# Mutating a nanobody against a tetracycline repressor-like protein

A phenylalanine, preceded by a cysteine and a proline, sits in a helix at the heart of this largely hydrophobic site. The target is a tetracycline repressor-like C-terminal domain-containing protein from unclassified Hydrogenophilales, possibly represented by just one domain. All structures and binding outcomes here are computed, and none has been measured.

Target: MISKAFAEDVPPLARLERFLDMAYLFQKQLKAHAGHILGCPFGNLANELSTQDDPIREKIQHIFAKLQNLLGGVLLAAQEAGDLAEDIDAGATAKAMLAYFEGVMLLAKNQNEPEVIRQLLPTMAQIRVTKR

Starting nanobody: EVQLQASGGGFVQPGGSLRLSCAASGSTFGDDMIGWFRQAPGKEREFVSAIIDIGRTKSYYADSVKGRFTISRDNSKNTVYLQMNSLRAEDTATYYCAPIFPGFPLSPDDYWGQGTQVTVSS

The predicted pose of the binder on its target:
Amino acid sequence: MISKAFAEDVPPLARLERFLDMAYLFQKQLKAHAGHILGCPFGNLANELSTQDDPIREKIQHIFAKLQNLLGGVLLAAQEAGDLAEDIDAGATAKAMLAYFEGVMLLAKNQNEPEVIRQLLPTMAQIRVTKR
Amino acid sequence: EVQLQASGGGFVQPGGSLRLSCAASGSTFGDDMIGWFRQAPGKEREFVSAIIDIGRTKSYYADSVKGRFTISRDNSKNTVYLQMNSLRAEDTATYYCAPIFPGFPLSPDDYWGQGTQVTVSS
Repeated sequence: MISKAFAEDVPPLARLERFLDMAYLFQKQLKAHAGHILGCPFGNLANELSTQDDPIREKIQHIFAKLQNLLGGVLLAAQEAGDLAEDIDAGATAKAMLAYFEGVMLLAKNQNEPEVIRQLLPTMAQIRVTKR
Repeated sequence: EVQLQASGGGFVQPGGSLRLSCAASGSTFGDDMIGWFRQAPGKEREFVSAIIDIGRTKSYYADSVKGRFTISRDNSKNTVYLQMNSLRAEDTATYYCAPIFPGFPLSPDDYWGQGTQVTVSS
């Protein structure tokens, strides 16, 4: 159930949009109740600890690989359904999407403003990396 | 995927203490962030506390419980605890634990197992 945002009850690209909406609403609720946006806890730990502790760095790599694989799976399913062009590199696109997601969360956290997420994160769904 | 069961609720006087447990079954917590949430009758579910431990431990608290509640994690027992001290009538609610992030909504139908009832009588 950890991947409820990516449940296959809707078309593949709609799962991505649901993930983005859920991320925004969660951060908005955290600010309302705790006074602060959490940001992405794994992105926070990556920035803080990746040069200080190799075991922690490797654990964070594994966590990001899981999210990248979820995104890649959604993109591959979209290609199979005819909703995403075949010349799109699903793996490279998923990686670019993850990098964008972490950047948005960092900026929103720094500004303590969940509307930064609402403004920027939808662009993630438009990222495309073409096969060489 | 981890399956979570909350327990340890009960009836307590104001100013009293309780310790809630969140036990994982089927698998370990791994690198998941585990959160406590609560819902009083007629109110929306709200965040209480969360913990992540990937070699370093970070904990988070709602402003309403900060300083009174302590979240902790025992990996050998595959369990997260919520120590609740200085309990107040407004802490009366059903308490739930659930994994958070990546991509975890706070909707009513998400990862909730059975909750555990905490009742603080005035």

Numbering is sequential along each chain, without an antibody scheme. Mutations always belong to the binder, and each trial modifies the incumbent, the best design so far.

## Trial 1: D31V+M33W+R56N

In CDR1, D31 rests on target I63, and M33 on target L38 and P41. In CDR2, R56 lies against target L49 and I56. The variant's predicted affinity is decreased relative to the incumbent, which stays. No reliable pose emerges. Tryptophan may be too bulky here, but the other mutations could equally be responsible.

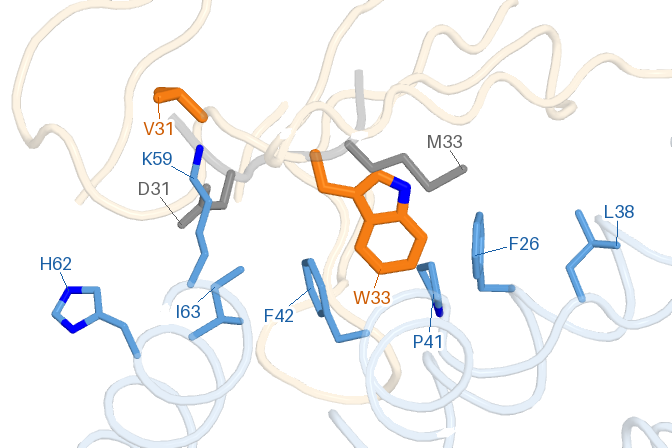
M33W and D31V near target L38, P41 and I63, with old side chains gray, new ones orange and target residues blue. Only one of the repeated predictions is pictured each time, with dashes for its possible hydrogen bonds; the text goes by what most predictions agree on, which may be fewer bonds.

## Trial 2: G55T+F101I+Y111S

G55 in CDR2 grazes target I56 and K59. In CDR3, F101 contacts target P41 and F42, while Y111 lies on target M1, I2 and K4 and hydrogen-bonds to the M1 and K4 backbone. Predicted binding is greatly diminished, and the mutant is discarded. Its placement is uncertain; losing two aromatic rings together is a plausible cause.

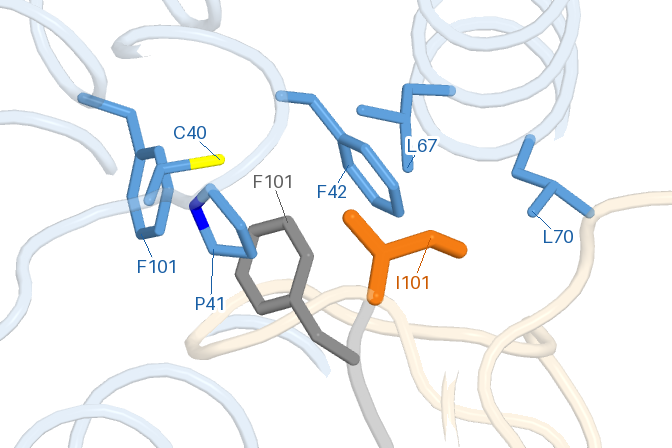
F101I with target C40, P41, F42 and L67.

## Trial 3: I52L+I54V+F104S

I52 in CDR2 meets target F42, and I54 covers target L45, I56 and I60. F104 in CDR3 touches target I2. Relative to the incumbent, modelled affinity is lowered, so none is kept. The model finds no convincing arrangement, perhaps because the set removes hydrophobic surface.

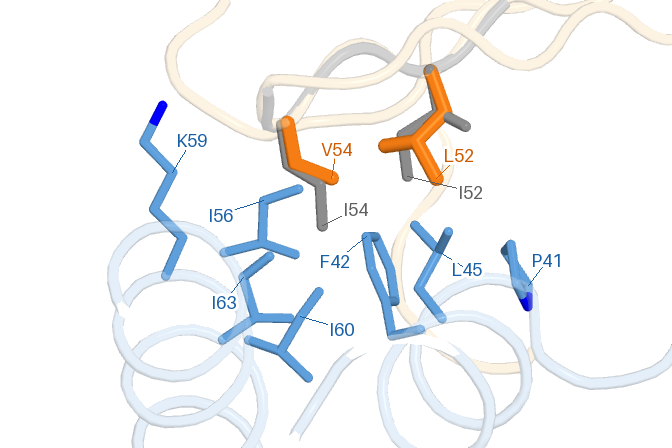
I54V and I52L with target F42, L45, I56 and I60.

## Trial 4: P102S

P102 in CDR3 only brushes target I2 and F42. The prediction for P102S is probably indistinguishable from the incumbent, which is retained. Serine makes no lasting contact and the pose shifts: binder D63 gains target H33, while binder Y111 loses packing against target M1 and K4. These changes may offset each other.

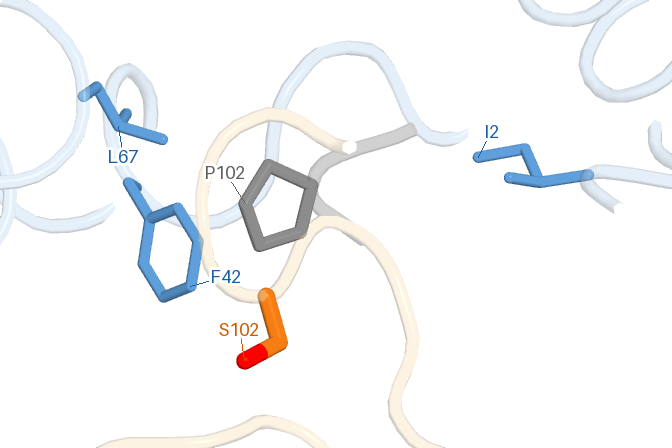
P102S with target I2, F42 and L67.

## Trial 5: D31N+I54V+G55P

D31 contacts target I63, I54 covers target L45, I56 and I60, and G55 skims target I56 and K59. With these mutations introduced, computed affinity falls sharply, and the set is dropped. No dependable pose results. Proline may forbid a backbone turn that glycine allows, and valine shortens a well-packed side chain, but neither is tested alone.

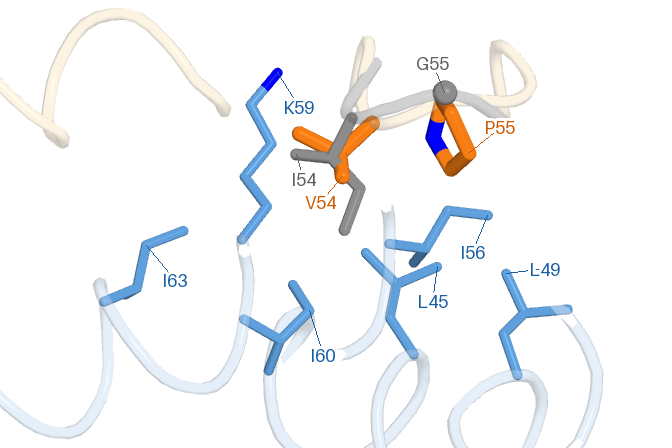
I54V and G55P with target L45, I56, K59 and I60.

## Trial 6: F101Y

Binder F101 sits against target P41 and F42. In the F101Y variant, predicted recognition is poorer than in the incumbent, and phenylalanine stays. The complex cannot be placed with confidence. Since only a hydroxyl is added, this nonpolar surface probably lacks room or a hydrogen-bond partner for it.

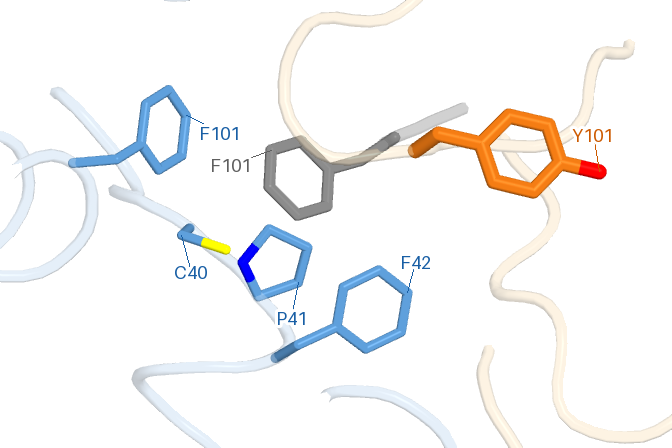
F101Y with target C40, P41, F42 and F101.

## Trial 7: I52M+R56I+F104V

I52 touches target F42, R56 lies on target L49 and I56, and F104 contacts target I2. Predicted affinity is increased, and this variant becomes the incumbent.

M52 spans target P41, F42 and L45, binder I56 settles on target L45 and I56, and V104 grazes target M22 and F26. Binder A62 gains target H33, while binder K58 loses its packing on target L45 and its salt bridge to E48. Flexible methionine and uncharged isoleucine plausibly suit this hydrophobic patch, although no single mutation can be credited.

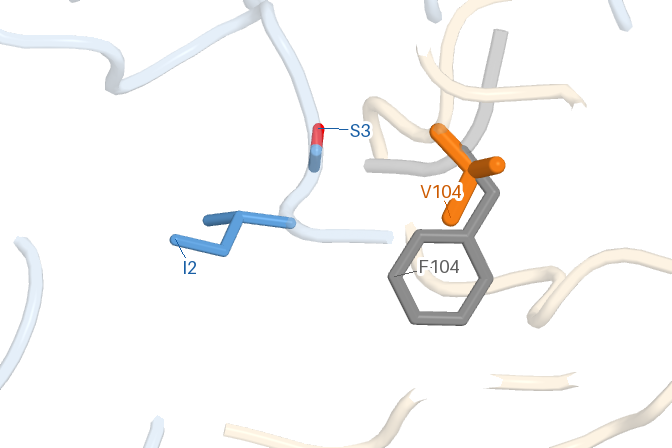
F104V with target I2 and S3.

## Trial 8: G55Y+G103R+P105D

G55 now has no stable contact. In CDR3, G103 brushes target M22 and A23, and P105 rests on M22. Modelled binding is severely diminished, leaving the incumbent in place. No trustworthy pose is found. Both glycines acquire large side chains and charges arrive beside a nonpolar helix face, either of which could be costly.

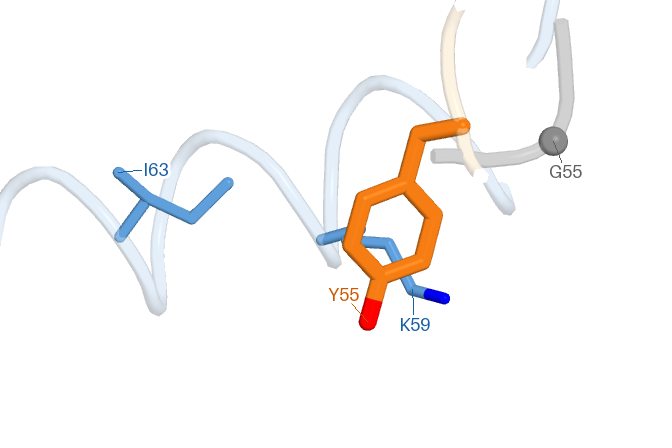
G55Y near target K59 and I63, with the variant laid onto the earlier design's pose.

## Trial 9: G103A

Consider G103A, where glycine lightly touches target M22 and A23. Predicted affinity is neither appreciably raised nor lowered, and glycine is kept. Alanine just reaches target A23, suggesting that a methyl group fits but adds little.

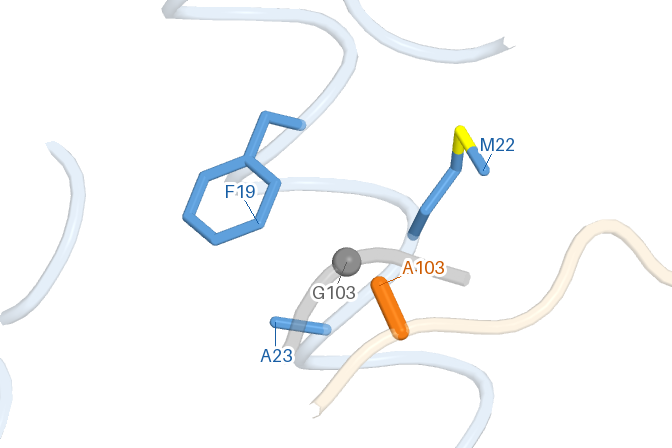
G103A with target F19, M22 and A23.

## Trial 10: I56T+G103D+L106Y

Binder I56 lies on target L45 and I56, G103 skims target M22 and A23, and L106 in CDR3 has no persistent contact. This mutant is predicted to be much looser than the incumbent and is set aside. Its pose is unresolved. Threonine and aspartate both bring polarity to hydrophobic surfaces, though the tyrosine may also contribute.

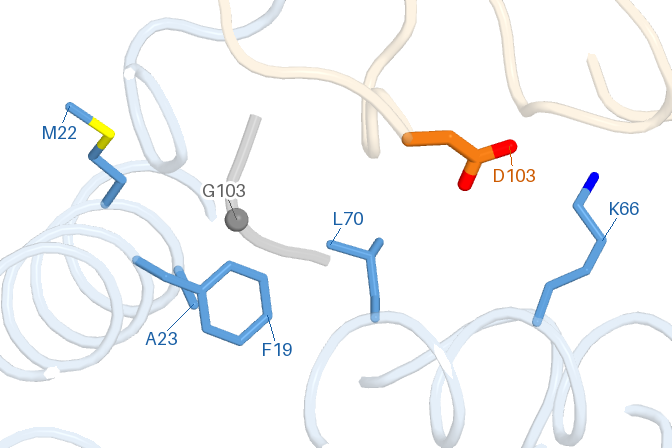
G103D near target F19, M22 and A23, with the variant laid onto the earlier design's pose.

## Trial 11: F101L

In the incumbent, binder F101 contacts target F42 and L67. With F101L introduced, computed affinity falls, and the mutation is not adopted. Leucine touches target I2 instead, and a new backbone hydrogen bond between binder G103 and target A23 evidently does not compensate. Together with F101Y, this suggests a preference for an aromatic ring without a polar tip.

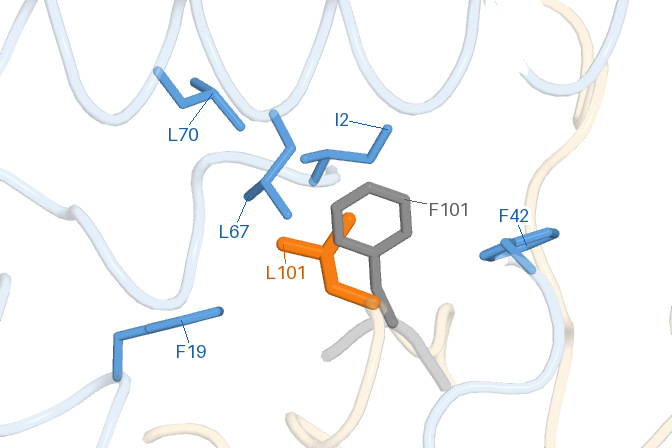
F101L with target I2, F42 and L67.

## Trial 12: I54N+G103V+P105Y

I54 nestles among target F42, L45, K59, I60 and I63. G103 grazes target M22 and A23, and P105 contacts M22. Predicted recognition is far poorer than in the incumbent, which stands. No credible pose forms. An amide is probably ill suited to the hydrophobic surroundings of position 54, and the larger CDR3 residues may add crowding.

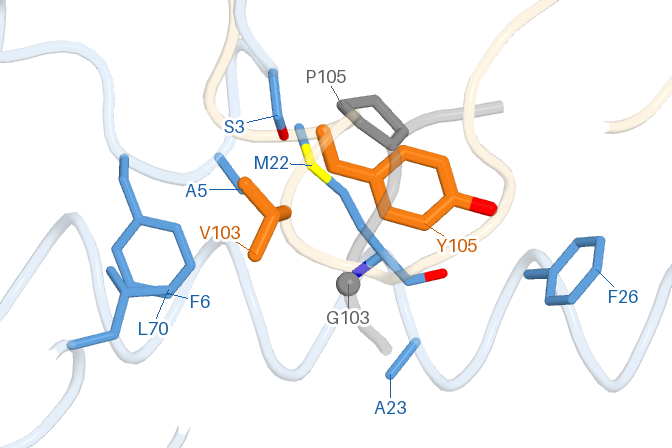
P105Y and G103V near target M22, A23 and F26, with the variant laid onto the earlier design's pose.

## Trial 13: K58R

K58 in CDR2 now makes only glancing contact with target L45. The K58R variant shows increased predicted affinity and replaces the incumbent. Arginine restores the salt bridge to target E48, probably helped by its reach and broad guanidinium group. Elsewhere, binder F101 gains target C40, and binder L106 gains target L25.

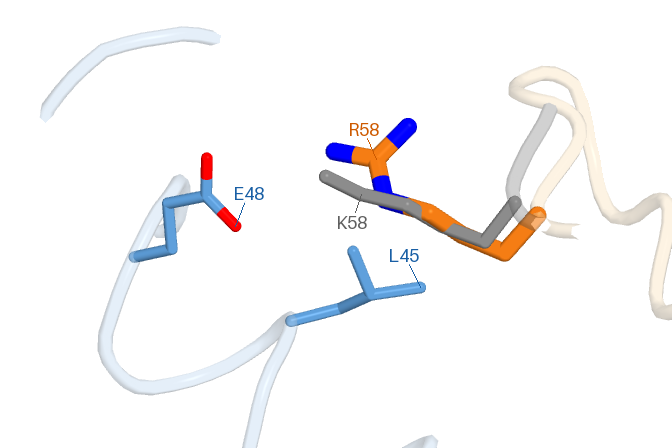
K58R with target L45 and E48.

## Trial 14: S107A

S107 in CDR3 lightly touches target L25. The mutant's modelled binding is strongly diminished, so serine stays. Alanine holds no steady contact. Binder F101 loses target C40 and F42, and binder F47 loses target F26, while binder I56 gains target L49 and binder P105 gains F26. The serine hydroxyl may support this particular loop arrangement, but its own slight contact does not explain so large an effect.

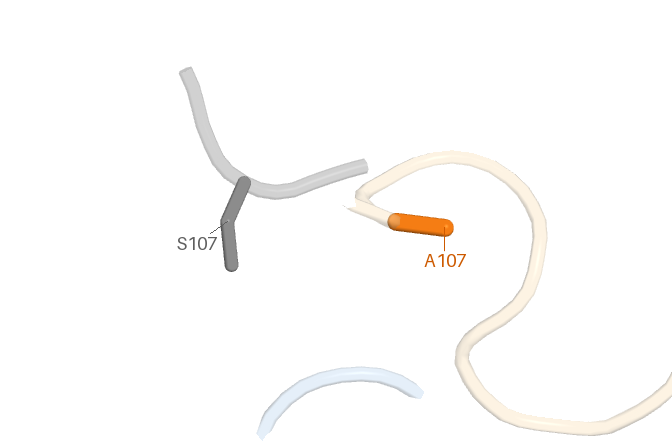
S107A, with the old binder laid onto the new pose and no target residue near enough to draw.

## Trial 15: P102S+P105L+S107A

P102 now rests on target F19 and A23, while P105 and S107 brush target M22 and L25, respectively. Relative to the incumbent, predicted affinity is essentially unchanged, and the set is not carried forward.

The pose shifts, placing S102 on target F101, L105 on target F26 and A107 lightly against target M22. Binder F101 trades target C40 for I63, V104 reaches target F19, and the G103 backbone hydrogen-bonds to target Q27. Binder F47 loses its backbone hydrogen bond to target Q29, and L106 leaves target L25. The cost of S107A thus appears to depend on context, perhaps because a loop without these prolines can settle differently.

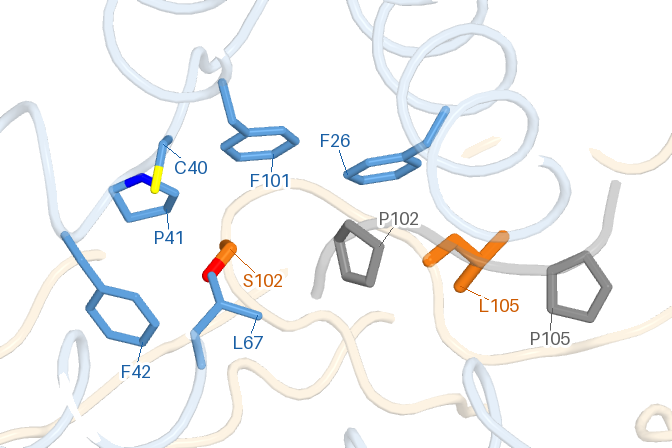
P102S and P105L near target F26, F42 and F101, with the old binder laid onto the new pose.

## The resulting design

The best design overall carries I52M+R56I+F104V from trial 7 and K58R from trial 13. It is predicted to bind far better than the starting nanobody, with moderate confidence in the modelled interface.

Final nanobody: EVQLQASGGGFVQPGGSLRLSCAASGSTFGDDMIGWFRQAPGKEREFVSAIMDIGITRSYYADSVKGRFTISRDNSKNTVYLQMNSLRAEDTATYYCAPIFPGVPLSPDDYWGQGTQVTVSS

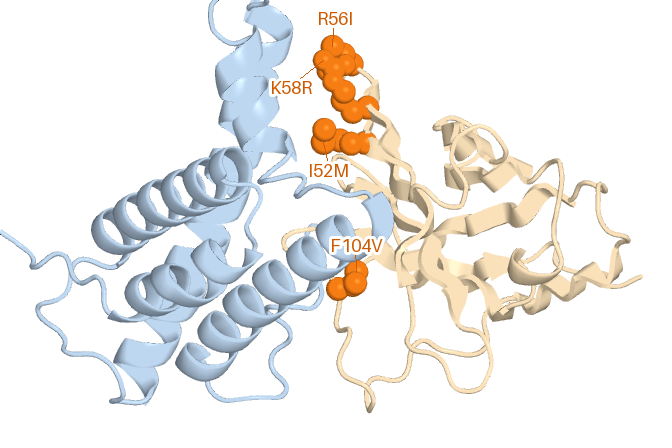
The whole final complex, with the target pale blue, the binder pale orange and side chains that differ from the start as orange spheres.

## What the predictions favor

The predictions favor hydrophobic coverage around target F42. Binder position 101 is best served by phenylalanine, which in the final model contacts target I2, C40, P41, F42, L67 and F101. In CDR2, methionine at 52 and isoleucines at 54 and 56 together cover target P41, F42, L45, I56, I60 and I63.

Charge is accommodated at the margins, where binder R58 pairs with target E48 and binder D31 with target K59. The framework also contributes, with F37 and F47 on target F26, Y60 on target L38, and E46, A62 and D63 around target H33.

The predictions argue against tyrosine or leucine at binder position 101, and against S107A on its own. Replacing G55, shrinking I54 or making it polar, and exceeding alanine's size at 103 also look unfavorable, although that evidence comes only from combined mutations.